Biochemist: How does a nanobody grip a surface where greasy side chains lie among acids and arginines? That is the problem at this site on a bacterial GIY-YIG nuclease family protein.

The target sequence is: MSGERTRGVYVLWLEVSGEVRIGRLGRWRLDGGYAYVGSARGPGGFRRLQRHREVAEGRNPTRRWHIDFLLAVGAWRGAFILETDDPRMECRLARALAERLPPAIPRFGSSDCRCPTHLFAVPDVARFHRLIVELGLRPF

The starting nanobody is: QVQLVESGGALVQPGGSLRLSCAASGFTVSRLAMRWYRQAPGKEREWVAGMNRLLDSISYEDSVKGRFTISRDDARNTVYLQMNSLKPEDTAVYYCNVQLYREYWGQGTQVTVSS

Structural biologist: It must cover the hydrocarbon while giving nearby charges suitable partners. Every structure and binding outcome here is a model's prediction, not a measurement. Numbering is sequential along each chain, with no antibody scheme. Each step edits the template, meaning the best design so far.

Biochemist: What are S30G in CDR1 and Q99M in CDR3 likely to do to binding?

Structural biologist: Likely enhance it, so both enter the template. Binder position 30 has no lasting contact either way. Gln99 lies against the target's Arg138, whereas Met99 reaches its Val133 and Pro139, plausible company for a nonpolar chain. The binder's Asp56 also gains a salt bridge to target Arg92, and its Ser57 a hydrogen bond to Asp86. Neither edit can claim the credit alone.

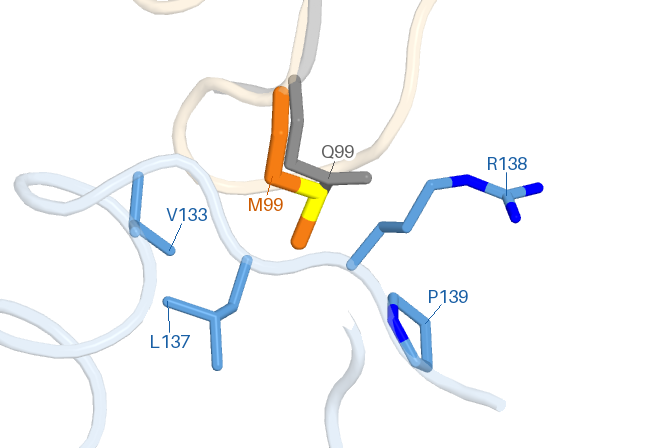
Q99M is shown near target Val133, Arg138 and Pro139, with the old side chain gray, the new one orange and the target's residues blue. Only one of the repeated predictions is pictured each time, with dashes for its possible hydrogen bonds; only those that persist from model to model count as bonds in the text.

Biochemist: Compared with the template, does N52Y in CDR2 improve binding?

Structural biologist: Yes, predicted binding improves, and Tyr52 stays. Asn52 hydrogen-bonds to the backbone of target Leu135. Tyrosine bonds to the backbone of Glu83 instead and rests against Leu82, Glu83 and Met89. The advantage is probably a ring that covers nonpolar surface while still offering a polar group.

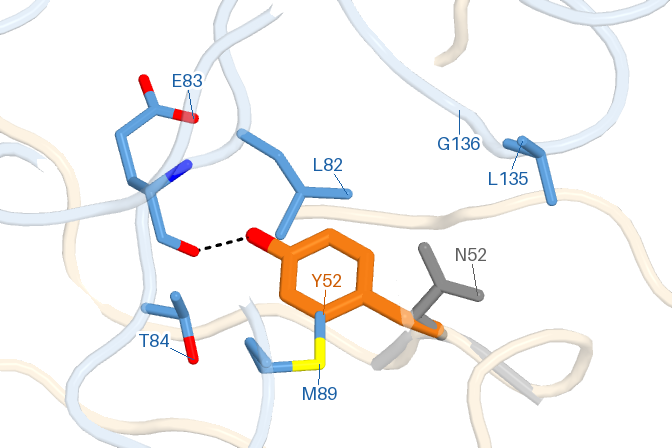
N52Y is shown with target Leu82, Glu83, Met89 and Leu135.

Biochemist: Is the Y52V variant a weaker or stronger partner?

Structural biologist: Much weaker, the model suggests, so we keep tyrosine. Valine only grazes target Leu82 and Leu135, and the backbone hydrogen bond disappears. The binder's Tyr37, Trp47 and Ser57 lose contacts too. Being hydrophobic seems insufficient without reach.

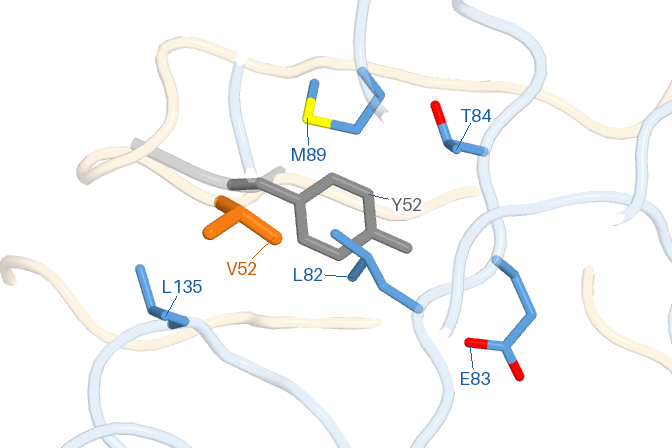
Y52V is shown among target Leu82, Glu83, Met89 and Leu135.

Biochemist: What happens to affinity when Y101E is introduced into CDR3?

Structural biologist: Predicted affinity rises, and Glu101 joins the template. Neither tyrosine nor glutamate touches the target consistently, so the contacts leave this gain unexplained.

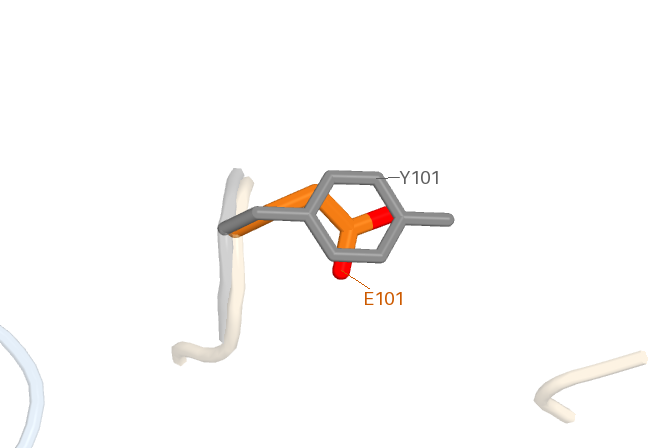
Y101E is shown with no target residue close enough to draw.

Biochemist: Do R53P and L54A in CDR2 make the binder stickier?

Structural biologist: Yes, stickier in the prediction, and both carry forward. Position 53 stays off the target, while Ala54 meets target Leu135 where Leu54 meets Glu134. The binder's Leu55 picks up target Leu93 and its Glu103 picks up Pro139, though its Tyr52 leaves Met89. Proline may stiffen the loop and alanine may let it settle, but their effects can't be separated.

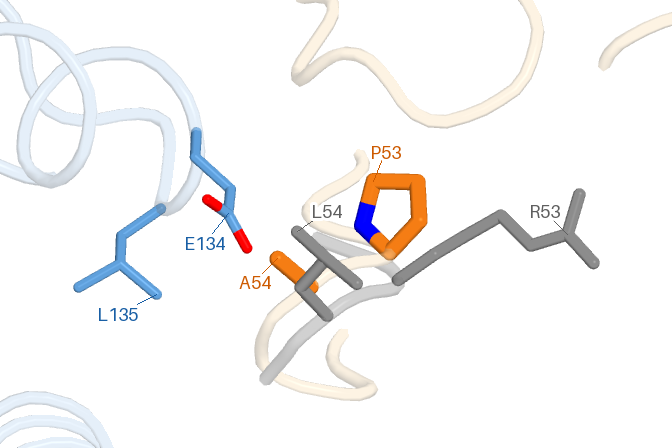
R53P and L54A are shown near target Glu134 and Leu135.

Biochemist: What's L55R, in the same loop, likely to do?

Structural biologist: Likely diminish binding greatly, so Leu55 remains. Leucine nestles among the target's Met89, Arg92, Leu93 and Leu135. Arginine keeps Met89 and a backbone hydrogen bond with Arg92, and adds Leu82, but abandons Leu93 and Leu135 and brings its positive charge near Arg92. I infer that lost nonpolar packing and repulsion outweigh the hydrogen bonds gained elsewhere.

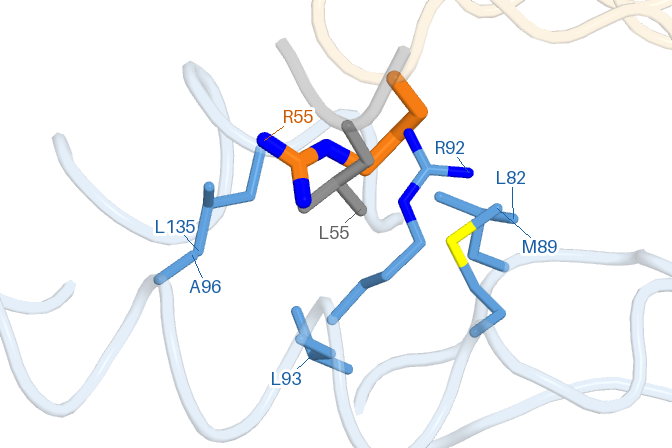
L55R is shown with target Leu82, Met89, Arg92, Leu93 and Leu135.

Biochemist: Does the version with D56E in CDR2 and E103S in CDR3 bind better than the template?

Structural biologist: No, computed binding is on a par, and neither is adopted. Binder position 56 holds target Arg92 through a backbone hydrogen bond with either acid. Ser103 gives up glutamate's salt bridge to target Arg138 and its contact with Pro139, while the binder's Met99 shifts from Val133 to Arg138. That bridge looks dispensable, unless D56E compensates.

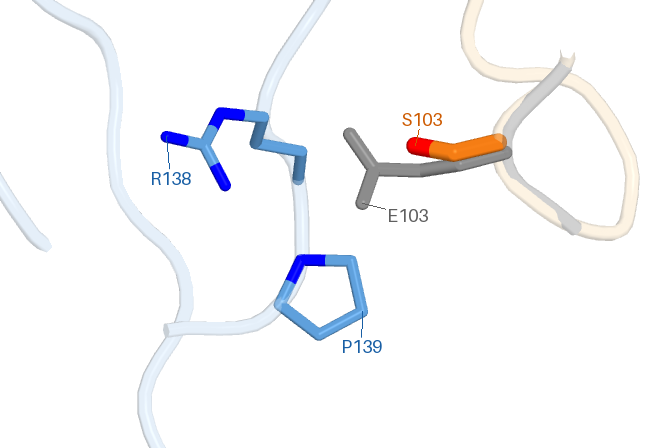
E103S is shown beside target Arg138 and Pro139.

Biochemist: Is Y52G a weaker or stronger partner?

Structural biologist: Far weaker, it appears from the model, so the template stands. Glycine retains none of tyrosine's hold on target Leu82 and Glu83. The binder's Asp56 and Ser57 also let go of the target, which suggests that the ring helps seat the rest of CDR2.

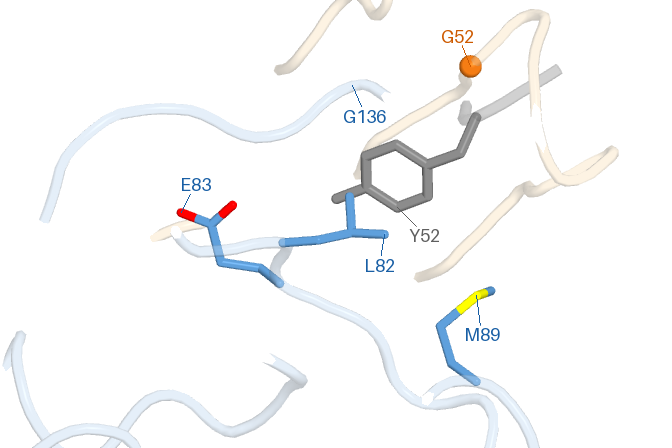
Y52G is shown with target Leu82, Glu83, Met89 and Gly136.

Biochemist: What happens to affinity with R35G in CDR1 and L100N in CDR3?

Structural biologist: Predicted affinity falls, and both are dropped. The binder's Arg35 forms a salt bridge with target Glu83, hydrogen-bonds to the Gly136 backbone and lies against Arg138 despite their like charge. Glycine does none of this. Position 100 just brushes target Val133 either way, so I suspect the missing arginine, though the paired edits leave that open.

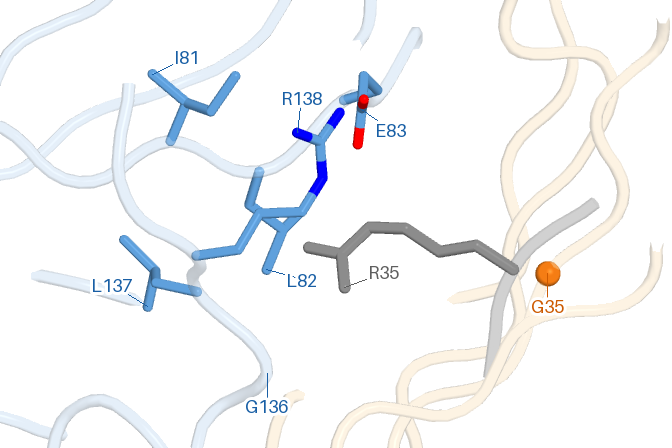
R35G is shown with target Glu83, Gly136 and Arg138.

Biochemist: Do A54D and S59P in CDR2 make it stickier?

Structural biologist: No, it is predicted to be far less sticky, and we keep neither. The model can't place this variant reliably, so its contacts are unknown. In the template, Ala54 touches target Leu135 and Ser59 hydrogen-bonds to Thr84. Aspartate would put charge against hydrocarbon, and proline would remove the hydroxyl and constrain the backbone. Either could be responsible.

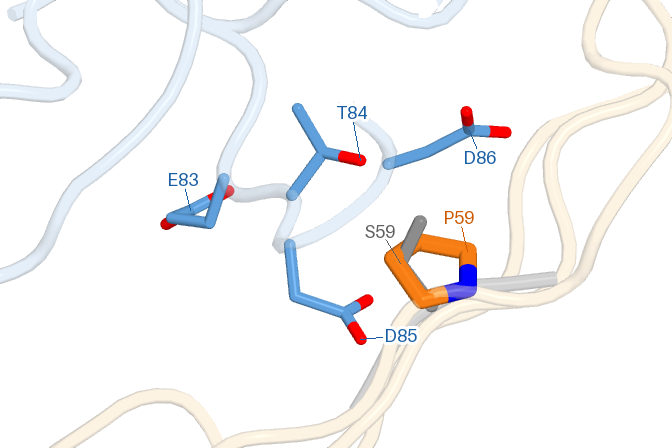
S59P is shown on the earlier design's pose, near target Thr84, Asp85 and Asp86.

Biochemist: What are Y52F and E103R likely to do together?

Structural biologist: Likely diminish binding, leaving the template unchanged. Phe52 still touches target Leu82 but loses the packing and backbone hydrogen bond at Glu83. Arg103 turns a salt bridge with target Arg138 into an encounter between positive charges. The missing hydroxyl and the reversed charge are both plausible costs.

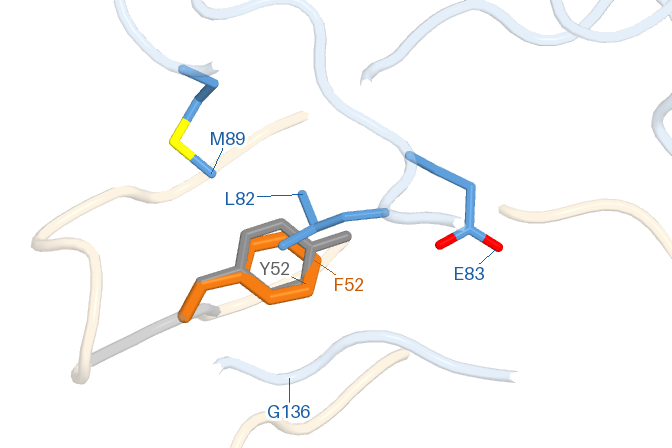
Y52F is shown among target Leu82, Glu83, Met89 and Gly136.

Biochemist: Does the version with R35P and L55G improve on the template?

Structural biologist: No, predicted binding declines steeply, and both are discarded. No trustworthy arrangement of the complex emerges. Presumably proline can't replace Arg35's bridge to target Glu83, and glycine leaves the patch around target Met89 and Leu93 uncovered, but I can't divide the blame.

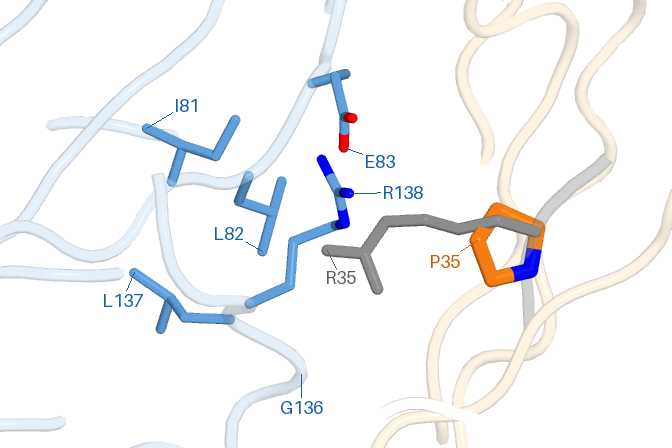
R35P is shown on the earlier design's pose, near target Glu83, Gly136 and Arg138.

Biochemist: Is L100F a weaker or stronger partner?

Structural biologist: Apparently neither, by the prediction, so Leu100 stays. The ring only skims target Val133, as leucine does. The binder's Met99 gains target Arg138 while its Glu103 loses Pro139. Extra bulk seems to find little to cover at this edge.

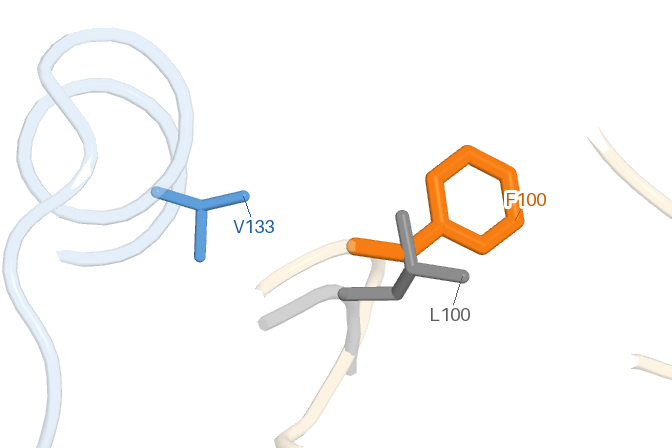
L100F is shown beside target Val133.

Biochemist: What happens to affinity when S59D is introduced?

Structural biologist: Modelled affinity falls, so serine is retained. Asp59 keeps the hydrogen bond to target Thr84 and adds others to the backbones of Asp85 and Asp86. However, the binder's Ser57 loses target Asp86 and Met89, its Tyr60 loses a backbone bond with Asp85, and its Asp62 comes near that same acid. The new bonds probably don't repay disturbed neighbors and added negative charge on an acidic loop.

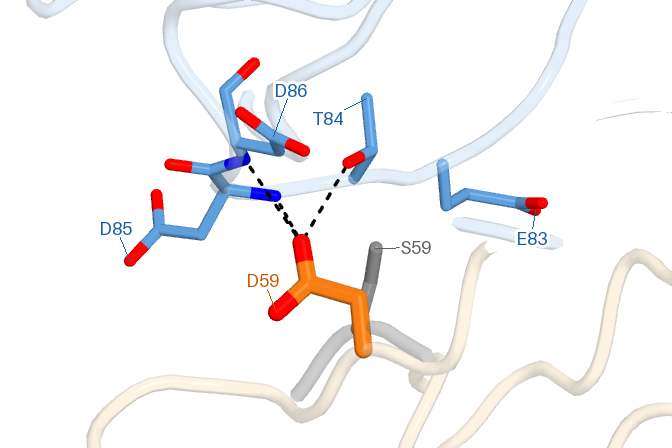
S59D is shown with target Glu83, Thr84, Asp85 and Asp86.

Biochemist: Do R35E and L55E make the binder stickier?

Structural biologist: No, far less sticky by the prediction, and neither is kept. The model settles on no dependable binding geometry. Judging from the template, Glu35 would face target Glu83 with like charge, and Glu55 would bring charge among Met89, Leu93 and Leu135. The nearby target arginines seem unable to compensate.

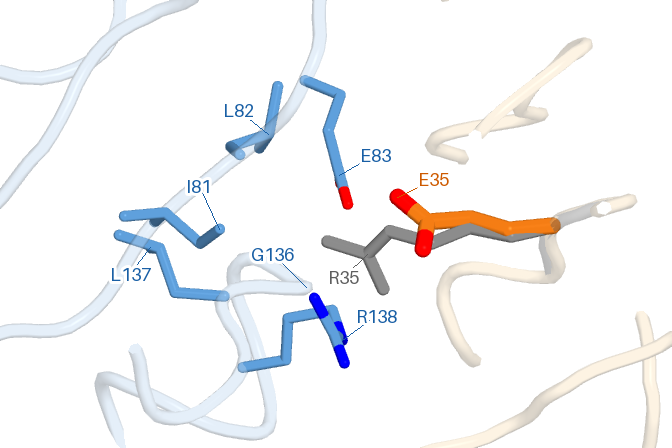
R35E is shown on the earlier design's pose, near target Glu83, Gly136 and Arg138.

Biochemist: Which design comes out best overall?

Structural biologist: The one carrying S30G, N52Y, R53P, L54A, Q99M and Y101E. It is predicted to bind far better than the start, with a confidently modelled interface.

Its sequence is: QVQLVESGGALVQPGGSLRLSCAASGFTVGRLAMRWYRQAPGKEREWVAGMYPALDSISYEDSVKGRFTISRDDARNTVYLQMNSLKPEDTAVYYCNVMLEREYWGQGTQVTVSS

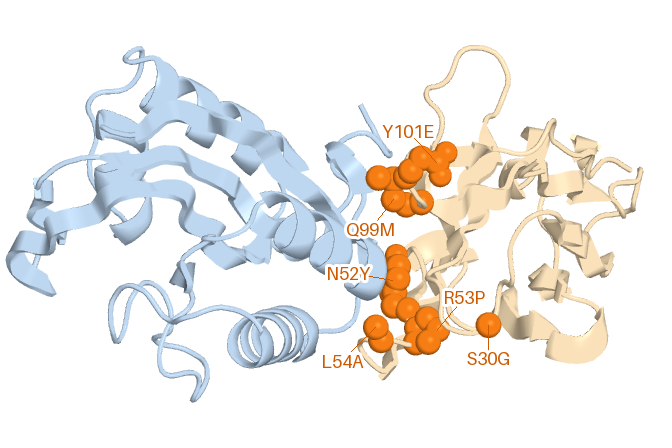
The final complex shows the target in pale blue, the binder in pale orange and the side chains that differ from the start as orange spheres.

Biochemist: So what does this target want from a binder?

Structural biologist: Most clearly, the predictions favor tyrosine at binder position 52, reaching target Leu82 and the Glu83 backbone, and leucine at 55, covering Met89, Leu93 and Leu135. They also favor small, neutral serine at 59 beside target Thr84. Arginine at 35 opposite Glu83, alanine at 54 against Leu135, and methionine at 99 on Val133 and Pro139 look suitable, though that evidence comes from paired edits. Framework Tyr37, Trp47, Tyr60 and Lys65 support the interface along target Glu83 to Asp85 but go untested, while binder positions 100 and 103 seem more tolerant.

The predictions argue against tiny or short branched side chains at 52, charge at 55 and an acid at 59. More tentatively, avoid replacing Arg35 or putting a positive charge at 103, opposite the target's Arg138.